Researcher: One tyrosine on a target helix is surrounded by side chains from the starting binder. What are the two proteins?

The target, an IPExxxVDY family protein from a Bacteroidales bacterium: MAKKISLKLGYESPFTVFSVFTSEKEYRLAWLINQQLGIELKRIADYSHYFSESQSGYFPIYRHHYKQYRMQMFLLGNKGEEGPIVNSSPVPDFLILFWNRSGLFDLKQFQKDVKKIQQVQTLVELNQKTLAKHEDFFYGLEYFLTEQKVI

The starting design, a 65-residue minibinder: QEEEEAERLSEKIKKLLKELQNLTEGGNFAKILEARFEKSQSNPESDARKLELFERIAERLKARQ

Structure prediction before any mutation:
């Protein structure tokens, strides 16, 4: 009998995640970030998010490859017709995700630069407790990105 | 040879999806991954990458137990 199959000590995610609050549309936010950071977020196929085995929604996603750091950056819409992906209070408009983030990447400078964008109201890193609540989303996102050949 | 490689990859993926269900005690993400895999077009290159992903996920889950 498996009475104590898992005492979860915490979710270890390959993602570093920020919530973004803004009234801008996804394409405008991507452009603003590209100008401010000097990068090339490009739209890829919409992320198909599964809320359950049979319920899904589509969310816009942009990608930039940091070749120097062998890491990926994504800008992902969080709000859709079937509800948000990350349902916190307040609900973020977008997520910025780094996959395989390098310790050499200056994350503090990234945050400083994005906060200079006038149209970005708030940028907040999601803590480990929040990441653990959304484990299903992060595994599903990894699968989608593998399908897209970006990771 | 090519057809045999595709069948070998498919068999490995099915075994890993079952292992993922066991490691998560039947959690939702394993069911979701299986449903997505069955709806996707079979492609040896993409299936090889999916196999690597599932192996990494399984190793992460084993390490936390």
């Amino acid at each position: 009998m498996a009475k104590k199959i898992s005492l979860k000590l915490g979710y270890e995610s390959p993602f570093t995640v920020f919530s973004v609050f803004t009234s801008e549309k996804e394409y405008r936010l991507a452009w603003l970030i590209n100008q401010q950071l000097g990068i090339e977020l490009k739209r890829i196929a919409d992320y198909s998010h599964y809320f359950s085995e049979s319920q899904s929604g589509y969310f816009p996603i942009y990608r930039h490859h940091y070749k120097q750091y062998r890491m990926q950056m994504f800008l992902l819409g969080n709000k859709g017709e079937e509800g948000p992906i990350v349902n916190s209070s307040p609900v973020p408009d977008f997520l910025i995700l780094f996959w395989n983030r390098s310790g050499l990447f200056d994350l503090k400078q990234f945050q400083k630069d994005v906060k200079k964008i006038q149209q970005v109201q708030t940028l907040v890193e999601l803590n480990q407790k929040t990441l653990a609540k959304h484990e299903d989303f992060f595994y599903g996102l990894e699968y989608f990105l593998t399908e897209q050949k970006v990771i | 040879q090519e057809e045999e490689e595709a069948e070998r990859l498919s068999e490995k993926i099915k075994k890993l999806l079952k292992e993922l269900q066991n490691l998560t005690e039947g959690g939702n993400f394993a069911k979701i991954l299986e449903a997505r895999f069955e709806k996707s077009q079979s492609n040896p290159e993409s299936d090889a990458r999916k196999l690597e992903l599932f192996e990494r996920i399984a190793e992460r889950l084993k390490a936390r137990q």

Modeller: That is the target's Tyr143, touched by Leu33, Arg36 and Phe37 from the binder's second helix and Lys50, Leu53 and Phe54 from its third. Nearby on the target are Tyr139, several acidic residues and a strand bearing Tyr50. All structures and outcomes here come from calculation, not experiment. Each mutant is compared with the reference, the best design so far.

Researcher: What does Arg36Gln do in the binder's second helix?

Modeller: Predicted binding is essentially unchanged. Gln still lies against the target's Tyr50 and Tyr143, but loses arginine's hydrogen bonds to Ser48 and salt bridge to Glu147. The binder's Ser40 and Lys50 take up Glu147, which may compensate. Arg36 stays.

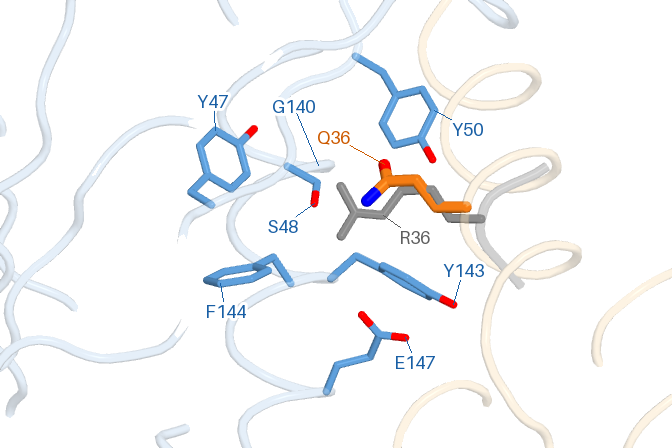
Arg36Gln, with the old side chain gray, the new one orange and target residues, including Ser48, Tyr50, Tyr143 and Glu147, blue. In every panel, a dashed line is a polar contact in that particular model; the discussion ignores those that don't recur across predictions.

Researcher: And Lys50Glu/Phe54Tyr/Arg64Tyr, in the third helix?

Modeller: The calculation strongly disfavors it. With no reliable pose, the new contacts are unknown. Lys50 and Phe54 lay against the target's Tyr143, and Arg64 paired with Glu135. Removing positive charge and adding negative may suit this acidic surface poorly, but no single edit can be blamed.

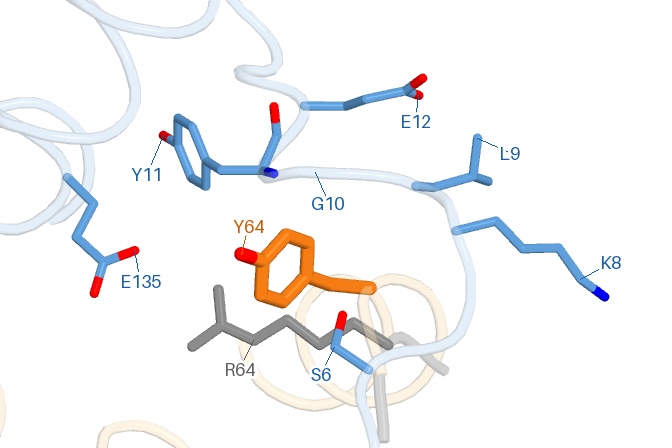
Arg64Tyr near the target's Gly10, Tyr11 and Glu135.

Researcher: What about Ile32Leu, in the second helix?

Modeller: This mutant is predicted to bind better and becomes the reference. Leu keeps isoleucine's contacts with the target's Tyr50 and Ser52 and also reaches Glu53, perhaps because it branches farther from the backbone. Meanwhile, the binder's Arg36 settles against Gly140 and leaves Glu147, which hydrogen-bonds to binder Ser40.

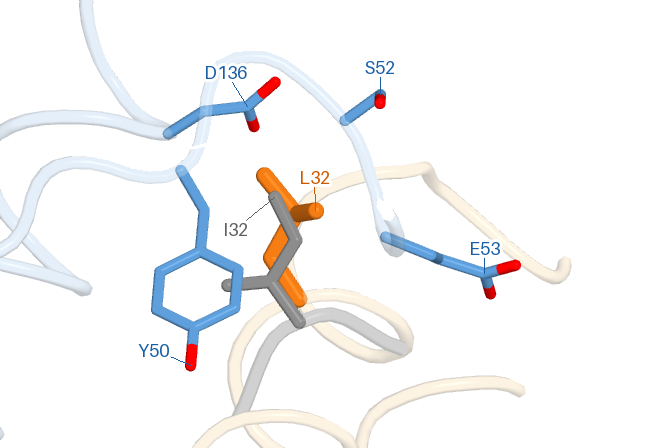
Ile32Leu among the target's Tyr50, Ser52, Glu53 and Asp136.

Researcher: Next door, Lys31Arg?

Modeller: It makes no real difference to the prediction. Lys already touches the target's Glu53, and Arg adds a salt bridge to it. Water may compete for that pairing, leaving little gain. The reference keeps Lys31.

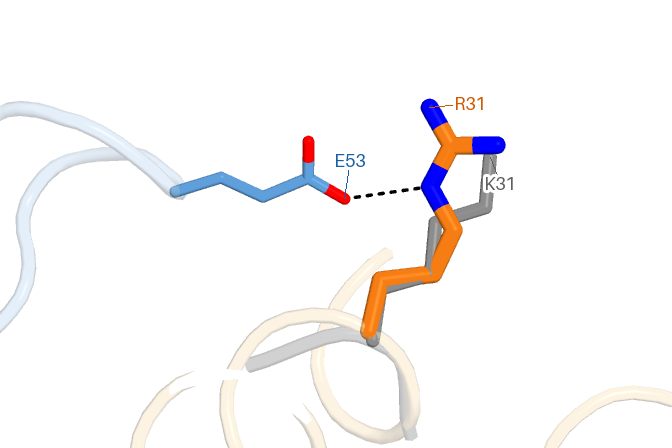
Lys31Arg beside the target's Glu53.

Researcher: How does Phe29Leu fare, in the same helix?

Modeller: It is favored by the calculation and carried forward. Both side chains rest on the target's Asp136 and Tyr139. With Leu, a backbone hydrogen bond to Asp136 disappears, as does the contact between binder Leu33 and Tyr139. Those losses don't explain an improvement, though a smaller side chain may sit more comfortably.

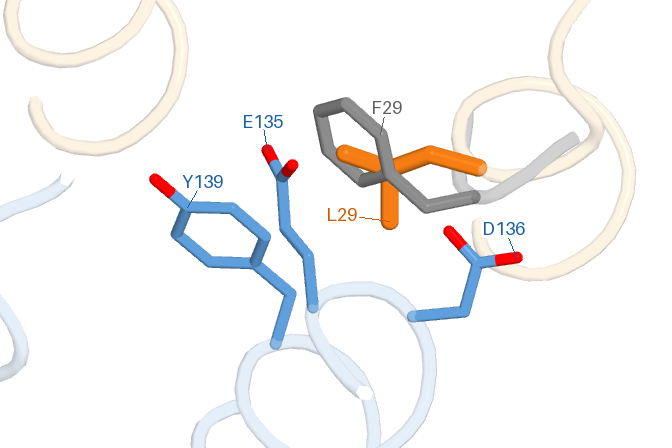
Phe29Leu by the target's Glu135, Asp136 and Tyr139.

Researcher: What does Arg36Gln do on this reference?

Modeller: Here it is predicted to bind worse, so Arg stays. Arginine now hydrogen-bonds to the target's Tyr47 and the Ser48 backbone. The shorter Gln bonds to the Gly140 backbone instead, while binder Leu32 and Leu33 lose touch with Glu53 and Tyr143, respectively. Arginine's reach seems to matter more in this setting than in the starting design.

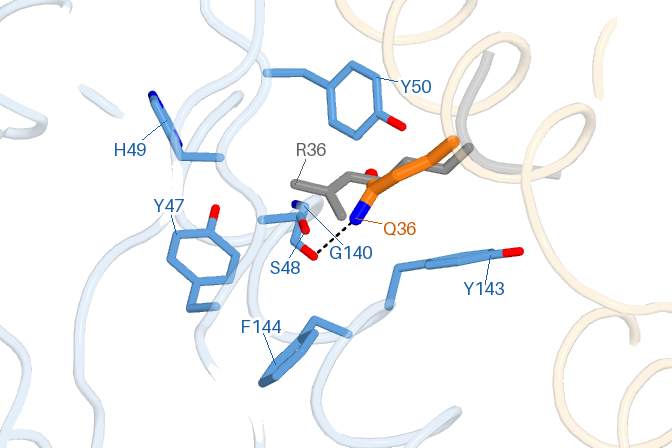
Arg36Gln amid the target's Tyr47, Ser48, Tyr50, Gly140 and Tyr143.

Researcher: And Leu53Ile, in the third helix?

Modeller: Predicted binding is far worse, and the edit is dropped. Ile retains leucine's contacts with the target's Glu142 and Tyr143 and adds Thr146. However, binder Leu32 loses Glu53 and Ser40 loses its bond to Glu147. Branching close to the backbone may disturb how the helices sit.

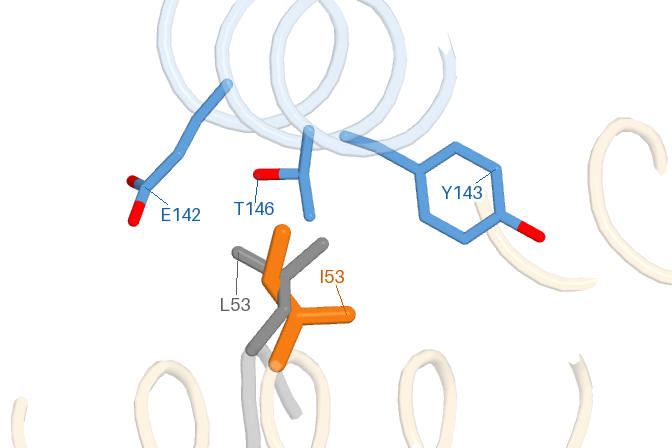
Leu53Ile against the target's Glu142, Tyr143 and Thr146.

Researcher: One turn earlier, Lys50Ile?

Modeller: The calculation favors this mutant, making it the reference. Lys lay against the target's Tyr143 and had formed a salt bridge with Glu147, whereas Ile keeps only the tyrosine contact. A nonpolar cover for that ring is apparently worth more than the charge pair.

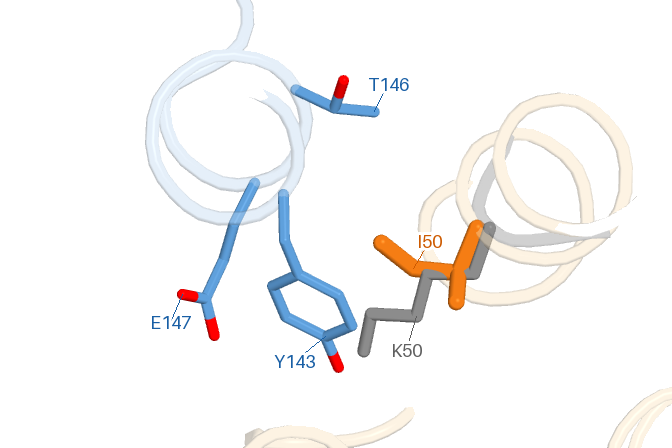
Lys50Ile near the target's Tyr143, Thr146 and Glu147.

Researcher: With Ile50 in place, how does Arg36Gln compare?

Modeller: It is disfavored by the calculation and is not kept. Gln again trades the hydrogen bonds to the target's Tyr47 and Ser48 for one to the Gly140 backbone. The neighbors hold their contacts this time, which points to arginine's own interactions as the likely loss.

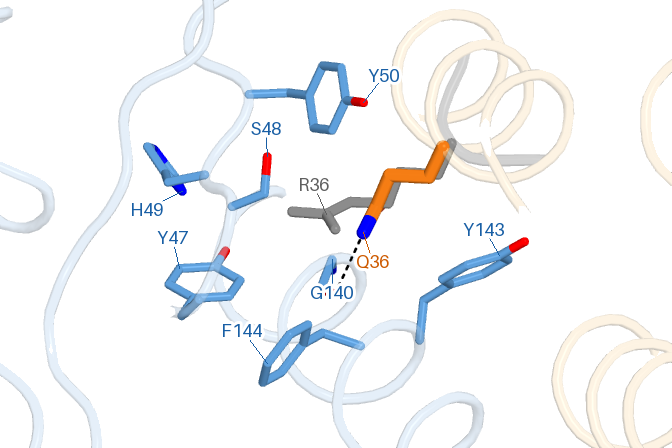
Arg36Gln with the target's Tyr47, Ser48, Tyr50, Gly140 and Tyr143.

Researcher: What about the reversal, Leu29Phe?

Modeller: It is predicted to bind much worse, so Leu remains. The backbone bond to the target's Asp136 returns, and binder Leu33 touches Tyr139 again. Both directions of the swap thus favor leucine, although the contacts don't show why.

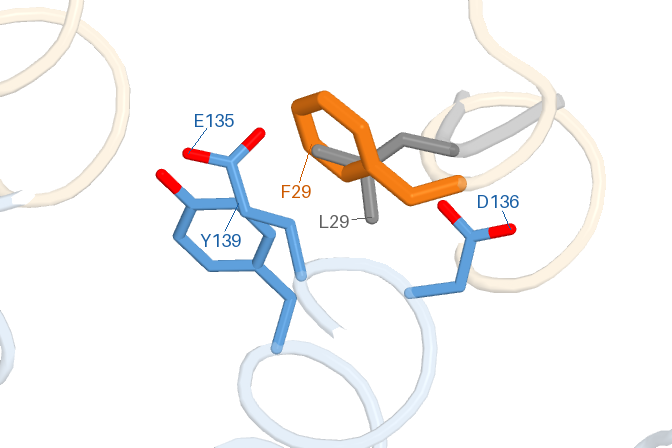
Leu29Phe by the target's Glu135, Asp136 and Tyr139.

Researcher: And Lys31Arg in this background?

Modeller: The calculation has no clear preference, and Lys stays. Arg again adds a salt bridge to the existing contact with the target's Glu53, with no evident benefit.

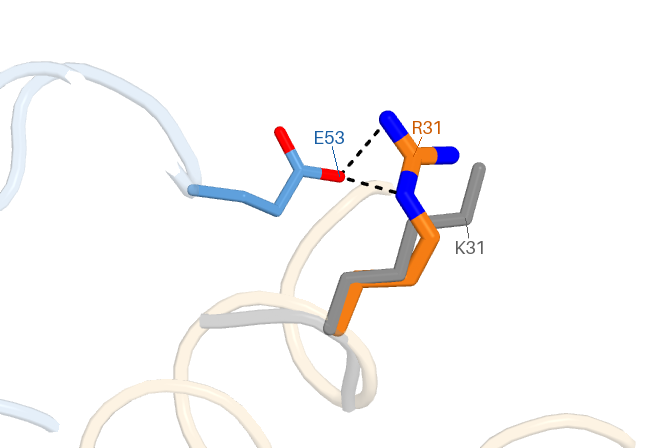
Lys31Arg next to the target's Glu53.

Researcher: What happens with Ile57Leu, in the third helix?

Modeller: That mutant is heavily disfavored by the calculation and set aside. Both residues lie against the target's Tyr139, so the contacts leave the drop unexplained. This spot may need a side chain that branches right beside the backbone.

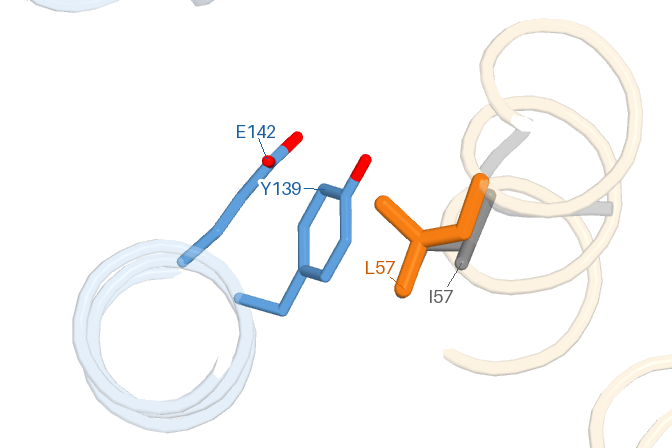
Ile57Leu near the target's Tyr139 and Glu142.

Researcher: In the second helix, Ala35Ile?

Modeller: Predicted binding stays about level. Ala touches the target's Tyr50, and the larger Ile reaches Glu53 too, while the backbone of binder Arg36 gains a bond to Tyr143. The extra bulk seems merely tolerated, and Ala is retained.

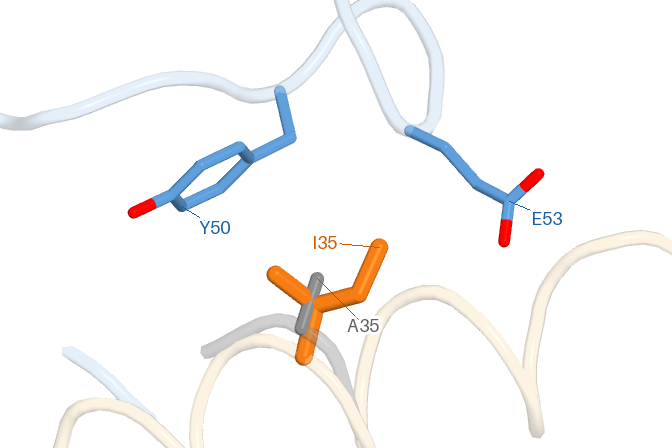
Ala35Ile beside the target's Tyr50 and Glu53.

Researcher: And Ser46Val/Ile57Val/Arg60Asn, along the third helix?

Modeller: Together they are predicted to bind better, and all are carried forward. Ser46 had no lasting contact, but Val rests on the target's Glu147 and Lys149. Val57 stays on Tyr139 and shares isoleucine's branching. Arg60 touched Tyr139 and paired with Glu142, whereas Asn hydrogen-bonds to Tyr139. Binder Arg49 and Ile50 also gain Thr146, while Leu33 loses Tyr143. Broader packing may help, but the edits' contributions can't be separated.

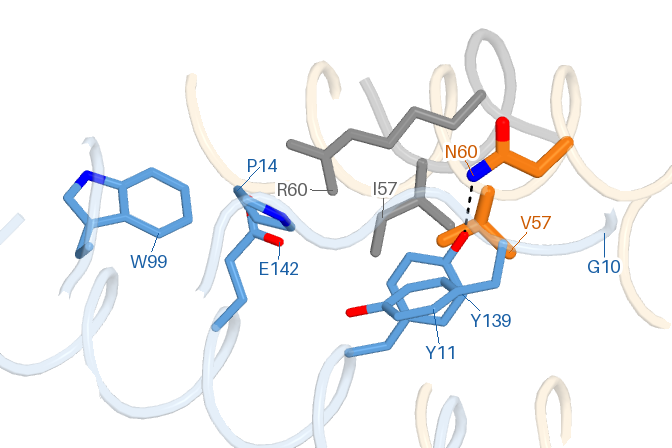
Arg60Asn and Ile57Val near the target's Pro14, Tyr139 and Glu142.

Researcher: What of Asn43Glu, in the loop between those helices?

Modeller: The calculation disfavors it by a wide margin, so Asn stays. Asn only grazes the target's Lys149, and Glu forms a salt bridge with it. But the binder shifts: its Leu29, Leu32 and Ala35 lose Asp136, Ser52 and Tyr50, respectively. New hydrogen bonds from binder Asn28 apparently don't make up for that packing.

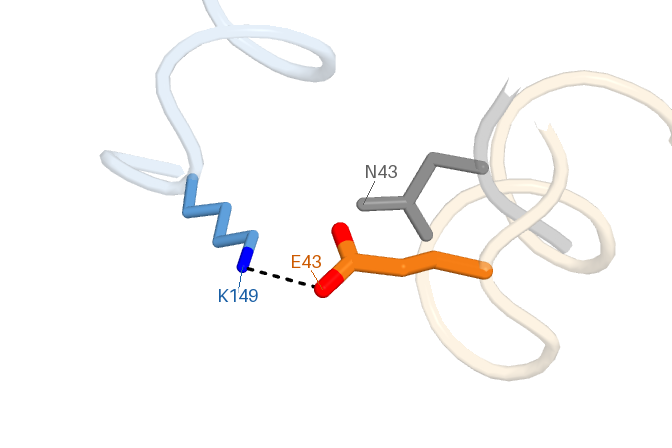
Asn43Glu beside the target's Lys149.

Researcher: In the same loop, Ser40Gly?

Modeller: Binding is predicted to be far worse, and Ser is kept. Its hydroxyl can account for the hydrogen bonds to the target's Tyr143 and Glu147, while Gly holds no stable contact. The binder shifts here too, with the same losses at its Leu29, Leu32 and Ala35. Serine probably anchors a loop that glycine would loosen.

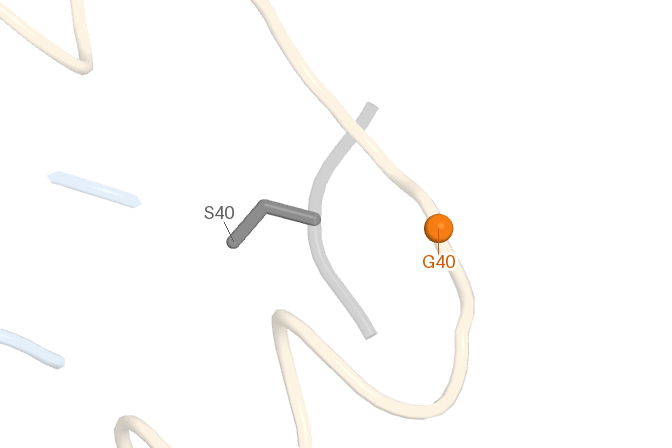
Ser40Gly, with the old binder laid onto the new pose and no target residue near enough to draw.

Researcher: And Phe37Trp, in the second helix?

Modeller: It is neither favored nor disfavored, so Phe remains. Either residue hydrogen-bonds to the target's Tyr143 through its backbone, which likely explains why the larger ring adds nothing.

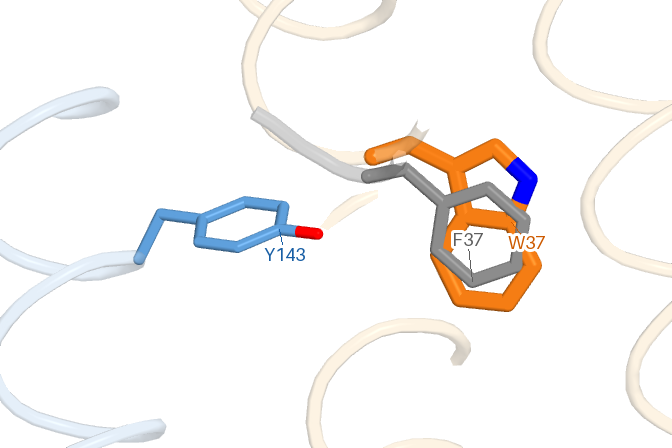
Phe37Trp near the target's Tyr143.

Researcher: Which design is best overall?

Modeller: The one carrying Phe29Leu/Ile32Leu/Ser46Val/Lys50Ile/Ile57Val/Arg60Asn. It is predicted to bind far better than the start, and its interface is modelled with confidence.

Its sequence: QEEEEAERLSEKIKKLLKELQNLTEGGNLAKLLEARFEKSQSNPEVDARILELFERVAENLKARQ

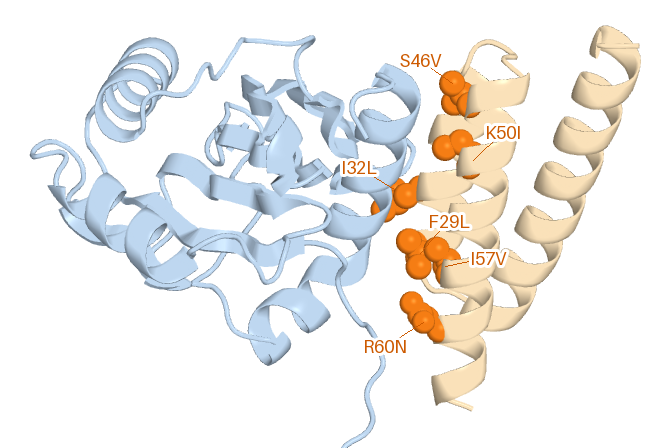
The final complex, with the target pale blue, the binder pale orange and side chains that differ from the start as orange spheres.

Researcher: So what does this target want from a binder?

Modeller: The predictions favor nonpolar side chains of the right shape around its tyrosines. Binder Ile50, Leu53 and Phe54 cover the target's Tyr143. Leu29 and a beta-branched residue at 57 meet Tyr139, and Leu32 lies by Ser52 and Asp136. Val46 and Asn60 are supported only as part of a combined change.

Among polar contacts, the predictions favor Arg36 reaching the target's Tyr47 and Ser48, and Ser40 holding Tyr143 and Glu147. Binder Arg56 and Arg64 pair with Glu142 and Glu135, though neither is tested alone.

The edits to avoid are Phe at binder position 29, Ile at 53, Leu at 57, Gly at 40, Glu at 43 and, in the later designs, Gln at 36. Extra bulk at 35 or 37 and a salt bridge from 31 bring no predicted gain. On this surface, the calculation appears to favor fit and a preserved pose over added charge pairs.